# Reshaping a nanobody against an RNase H domain

The starting design is a nanobody (VHH) set against an RNase H type-1 domain-containing protein from Companilactobacillus.

Target sequence: MIKLYTDAGLNSNLNLAATAYVIKYNDQTINRVQPQNPTDNHYLEFLALKLALDELLEHNWNSDILFIHSDSKILTDSIDKKYSKHYQTILDDILKQLTNFPSYFVKHIADKDNRSAHSLVHHELIKLRK

Starting nanobody: QVQLVESGGGSVQAGGSLRLSCAASGSISSIILLGWFRQAPGKEREGVAALNLRRGTEYYANSVKGRFTVSLDNAKNTVYLQMNSLKPEDTALYYCAAIERRRGRGTTSNYEIYWGQGTQVTVSA

All structures and binding changes here are computed predictions, not laboratory observations. Numbering is sequential along each chain rather than by an antibody scheme, and residues belong to the binder unless marked as the target's.

The nanobody sits on the target's β-strands. Ile32 and Leu33 of CDR1 touch target Phe105, while in CDR3, Ile113 touches target Phe67, and Ile99 and Tyr111 reach both rings. Arg101 forms a salt bridge with target Asp80, on a helix. Tyr59 of CDR2 rests against target loops, and framework Phe37 and Trp115 meet target Met1.

Each mutant is built from and compared with the baseline, the best design so far.

## R101Y and T108M

Predicted binding places this mutant above the starting design. Tyr101 gives up the salt bridge, instead laying its ring against target Phe105 and hydrogen-bonding to the backbone of target Val106. Thr108 only grazes target His108, and Met108 finds no steady partner, although nearby Asn110 now meets target Lys107. The aromatic packing may help, but neither replacement is tested alone. Both enter the baseline.

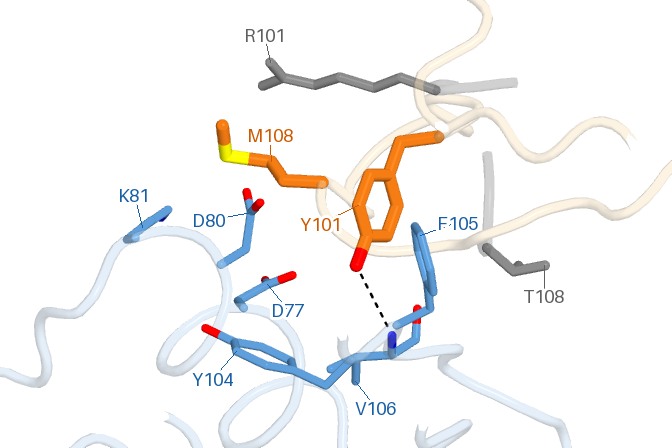
R101Y and T108M near target Asp80, Phe105 and Val106, with the old binder overlaid on the new pose; old side chains are gray, new ones orange and target residues blue. In every panel, a dashed line is a polar contact in that particular model; a bond that most other predictions lack is treated as absent in the text.

## S109T

The predicted consequence of S109T is strengthened binding. Serine at this CDR3 position merely brushes the target, whereas threonine packs against target Asp80 and hydrogen-bonds to it. Threonine keeps the hydroxyl and adds a methyl group, which probably fills space beside the helix. It is carried forward.

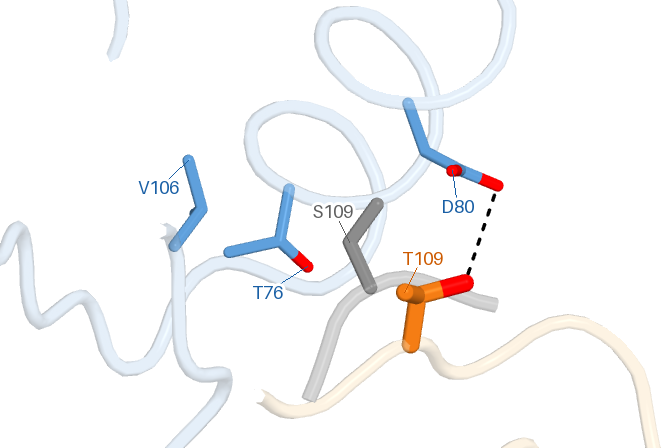
S109T beside target Thr76, Asp80 and Val106.

## N52I, M108E and Y111N

Against the target, these replacements make for a worse predicted binder. In CDR2, Ile52 cannot keep asparagine's hydrogen bond to target Ser103. Glu108 touches target Lys73, whereas the baseline's methionine now lies on target His108. Asn111 holds on to target Val106 but loses tyrosine's contacts with target Phe67, His69, Phe105 and Lys107. Removing that broad ring is a plausible cause, though not an isolated one.

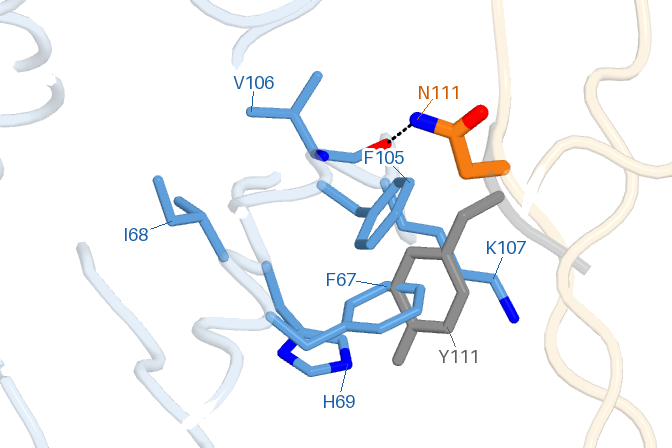
Y111N facing target Phe67, His69, Phe105 and Val106.

## I32S, Y101R and N110S

Modelling places this mutant far above the baseline. Ser32 still touches target Phe105. The restored Arg101 also lies on that ring and bonds to the backbone of target Tyr104. Ser110 largely releases asparagine's hold on target Lys107 and His108, while Met108 gains target Lys73 and Thr109 gains target Thr76 and Asp77.

Several hydrogen bonds disappear, including that from Asn52 to target Ser103, so the benefit may come from CDR3 settling differently against the helix. All three replacements enter the baseline together.

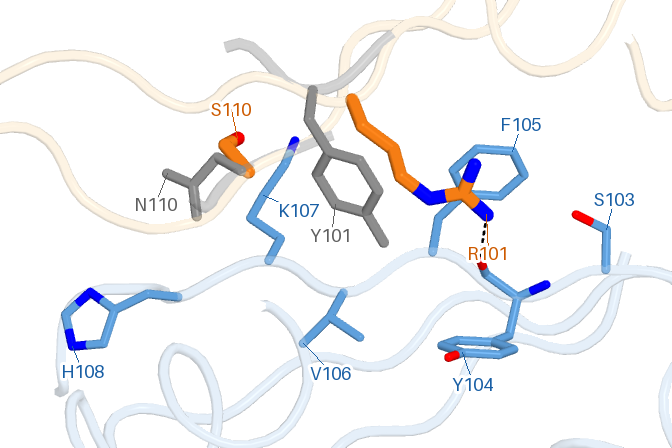
Y101R and N110S along target Ser103 to His108.

## S32N and R101L

The expected consequence of this pair is weakened binding. Both positions still contact target Phe105, but leucine has no polar group to replace arginine's hydrogen bond to the backbone of target Tyr104. That loss may explain the decline, although Asn32 could contribute.

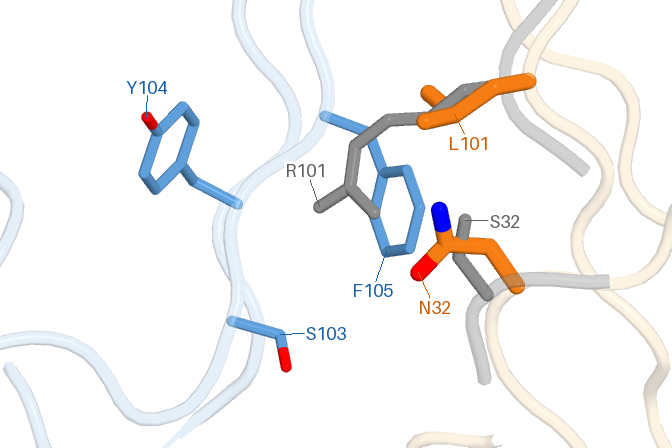
S32N and R101L near target Tyr104 and Phe105.

## N52K and S110R

These replacements make for a far worse binder in the prediction. Asn52 and Ser110 only skim the target, and both become long, positively charged residues. There may be too little room for them, but the mutant has no reliable pose in which to check.

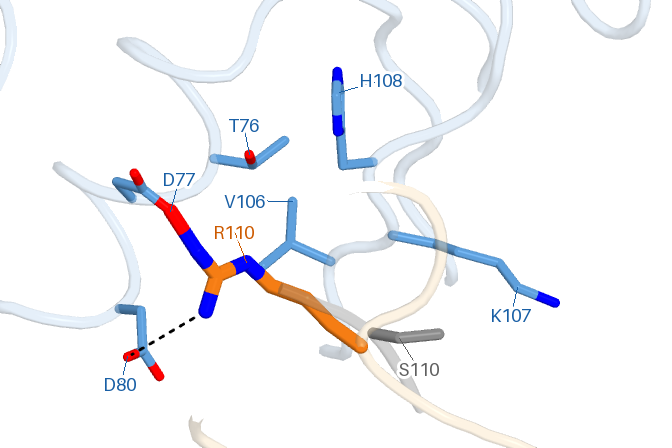
S110R with target Asp80, Val106 and Lys107.

## S32G and T109V

The calculation puts this pair about level with the baseline. Gly32 nearly loses contact with target Phe105. Val109 drops the hydrogen bond to target Asp77 but keeps threonine's packing against target Thr76, Asp80 and Val106. Valine and threonine share a branched shape, which suggests that shape matters more here than the hydroxyl. The baseline stays as it is.

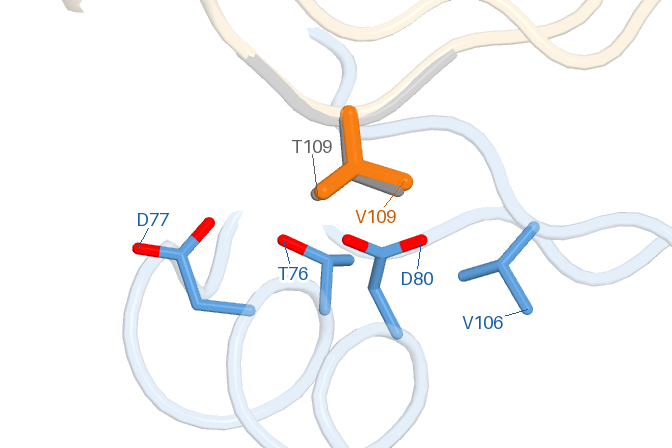
T109V among target Thr76, Asp77, Asp80 and Val106.

## S32P, N52R and S110R

The modelled consequence is greatly weakened binding. The nanobody adopts a different pose: Pro32 leaves target Phe105 for target Met1, Arg52 approaches the like-charged target Lys3, and Arg110 just grazes target Asn26. Long positive residues at 52 and 110 again accompany a large loss, though proline may also distort CDR1.

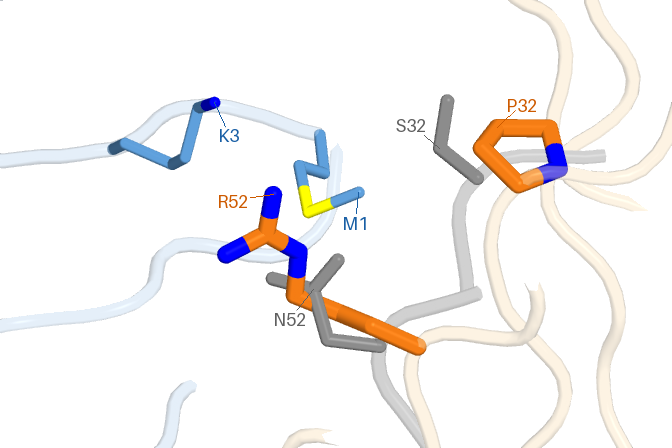
S32P and N52R near target Met1 and Lys3, with the old binder overlaid on the new pose.

## Y59N, R101W and T109K

Against the target, this trio makes for a much poorer predicted binder. In the baseline, Tyr59 packs against target Asp64, Ile65 and Pro102, and hydrogen-bonds to target Asp64 and the backbone of target Ser63. Asparagine is probably too short to do all this, while Trp101 and Lys109 add bulk at established contacts. No dependable pose emerges, so the blame cannot be divided.

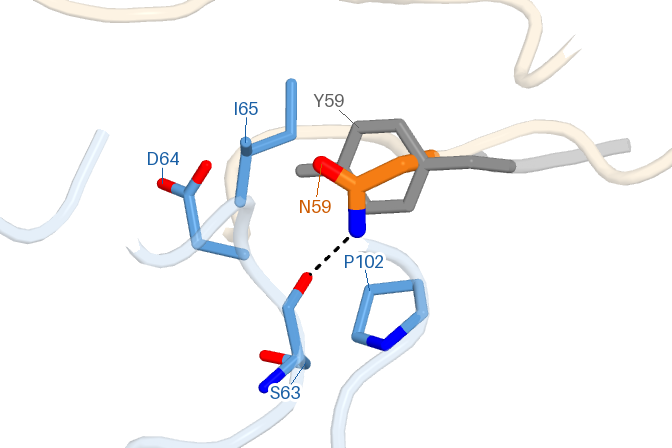
Y59N with target Ser63, Asp64, Ile65 and Pro102.

## T109S

Predicted binding places T109S below the baseline. Serine keeps the hydrogen bond to target Asp77 and adds one to the backbone of target Thr76, yet loses the packing against target Asp80 and Val106. As with valine, the evidence points to the branched shape: an extra hydrogen bond does not appear to repay the missing methyl.

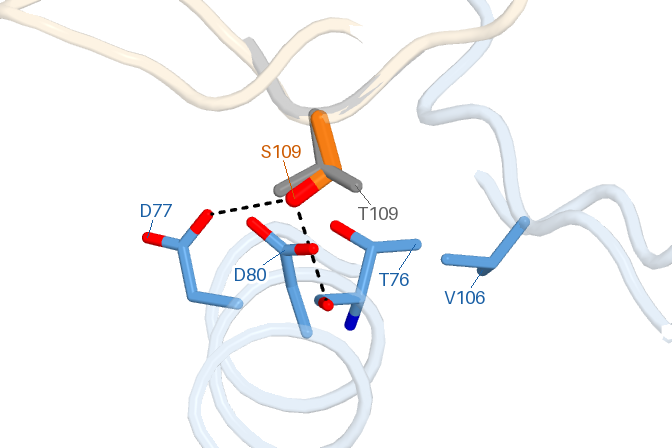
T109S beside target Thr76, Asp77, Asp80 and Val106.

## T57S, M108E and T109S

The computed consequence is weakened binding. Position 57 in CDR2 has no steady contact before or after. Glu108 hydrogen-bonds to target His108 but loses methionine's contact with target Lys73, and Ser109 again packs less widely than threonine. Since T109S is unfavorable alone, this says little about the other two replacements.

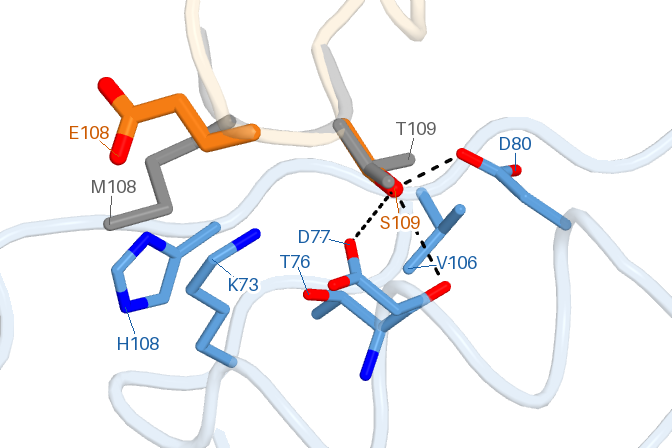
M108E and T109S near target Lys73, Thr76, Asp80 and His108.

## Y111E

Y111E makes for a far worse binder in the model. Tyrosine spans target Phe67, Phe105, Val106 and Lys107 and hydrogen-bonds to target His69. With glutamate the pose changes, leaving it by target Met1 and the like-charged target Asp64. A carboxylate is probably a poor cover for the largely nonpolar patch beneath the ring.

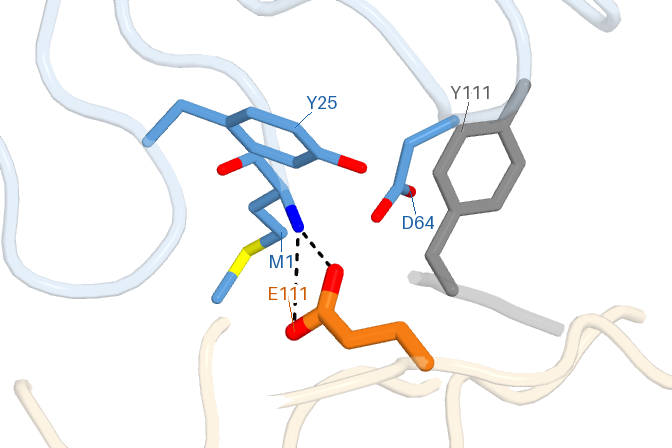
Y111E near target Met1, Tyr25 and Asp64, with the old binder overlaid on the new pose.

## L33N

Modelling puts L33N far below the baseline. Leucine lies against both Ile65 and Phe105 of the target. Asparagine keeps the latter contact and bonds to target Ser103, but loses target Ile65; elsewhere, Met108 parts from target Lys73. Burying a polar amide here likely costs more than its hydrogen bond returns.

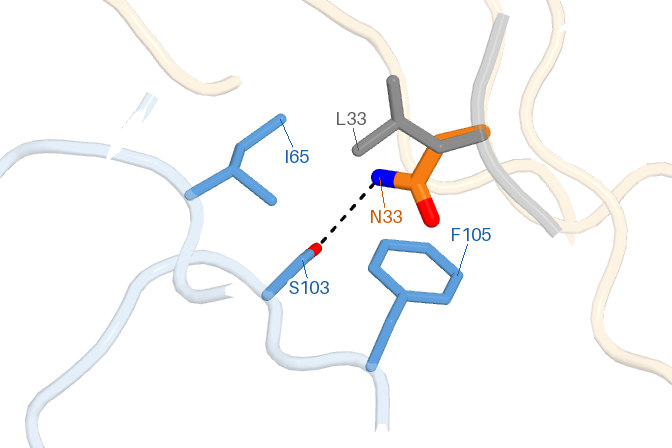
L33N among target Ile65, Ser103 and Phe105.

## R102Y, M108L and Y111F

The predicted consequence is roughly preserved binding. Position 102 makes no steady contact either way, and Leu108 keeps methionine's partners, target Lys73 and His108. Phe111 loses the hydrogen bond to target His69 but covers the same patch, suggesting that the ring matters more than the hydroxyl. Arg103 gains a salt bridge with target Asp77 while nearing the positive target Lys73 and Lys81, so effects may cancel. These replacements are not kept.

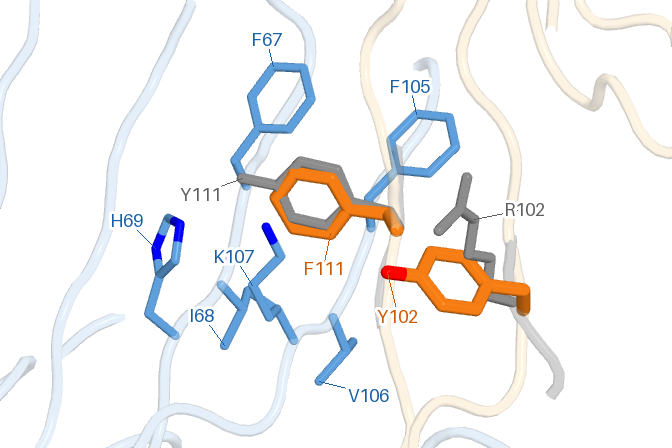
R102Y and Y111F, with target Phe67, His69, Phe105 and Lys107.

## Y111W

Against the target, Y111W makes for a far worse predicted binder. Tyrosine's broad seat on the strands gives way to no trustworthy pose at all. Aromatic character alone seems insufficient, and tryptophan's double ring may simply be too large.

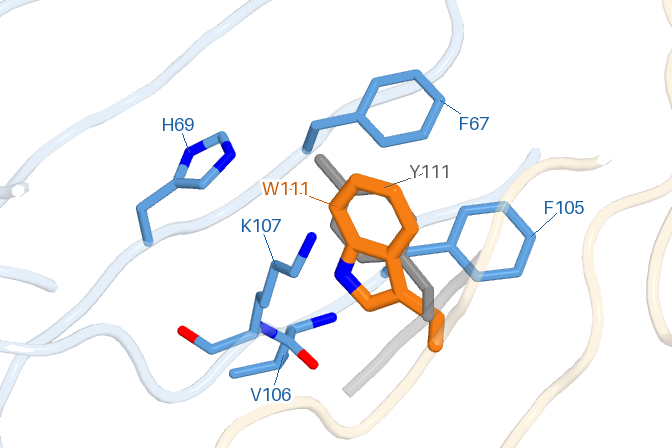
Y111W with target Phe67, His69 and Phe105.

## L33R and I113V

The calculation places this pair far below the baseline. Arginine brings a charge to leucine's hydrophobic site on target Ile65 and Phe105, while valine shortens the side chain that reaches target Phe67. Either could hurt, and the pose is too uncertain for contacts to decide.

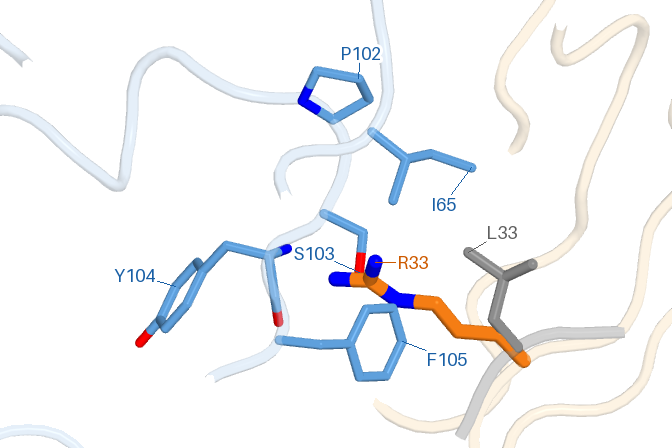
L33R overlaid on the baseline's pose, near target Ile65 and Phe105.

## L33F

The expected consequence of L33F is sharply weakened binding. Phenylalanine keeps leucine's partners and adds target Ser103, but contacts shift elsewhere. Ser32 loses target Phe105, Met108 loses target Lys73, and Arg103 loses its salt bridge to target Asp80. New contacts, including hydrogen bonds from Thr107 to target Asp77 and Asp80, apparently fail to compensate. The larger ring may unsettle the surrounding fit.

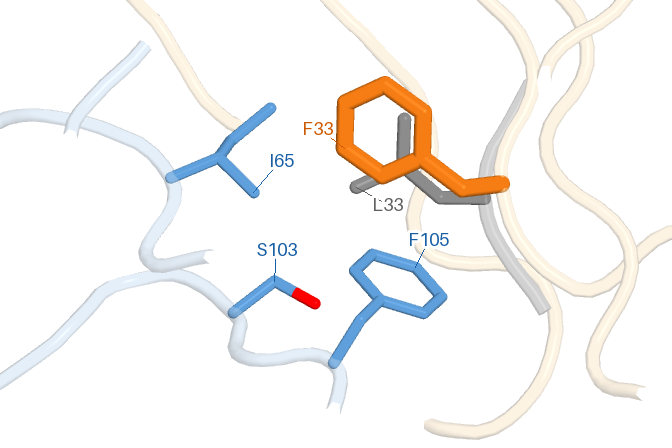
L33F against target Ile65, Ser103 and Phe105.

## The resulting design and what the target wants

The best design overall is the baseline established by I32S, Y101R and N110S: QVQLVESGGGSVQAGGSLRLSCAASGSISSISLLGWFRQAPGKEREGVAALNLRRGTEYYANSVKGRFTVSLDNAKNTVYLQMNSLKPEDTALYYCAAIERRRGRGTMTSYEIYWGQGTQVTVSA

It differs from the start by I32S, T108M, S109T and N110S, with position 101 back at arginine. It is predicted to bind far better than the starting design, through a confidently modelled interface.

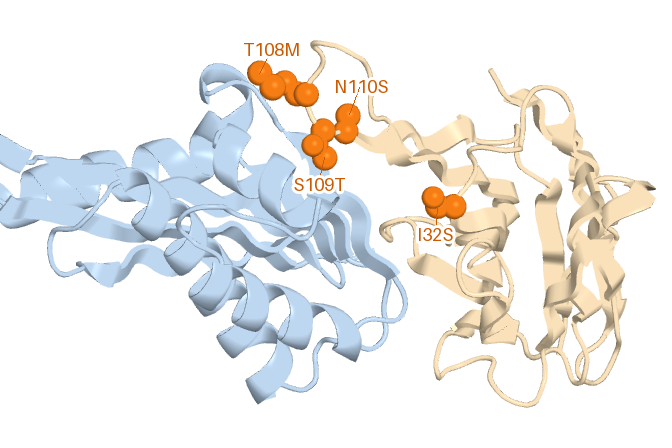
The final complex, with the target pale blue, the binder pale orange and side chains that differ from the start as orange spheres.

The predictions favor closely sized hydrophobic cover for target Ile65, Phe67 and Phe105: leucine at 33 and tyrosine, or probably phenylalanine, at 111, alongside Ile99 and Ile113. Against the helix they favor a small branched residue at 109, with methionine or perhaps leucine at 108. Tyr59 and Arg101 combine packing with hydrogen bonds and appear worth keeping, though neither is tested alone.

The predictions argue against polar or bulkier residues at 33, glutamate or tryptophan at 111, serine at 109, and long positive side chains placed together at 52 and 110. On this surface, a snug fit generally seems to count for more than an added hydrogen bond.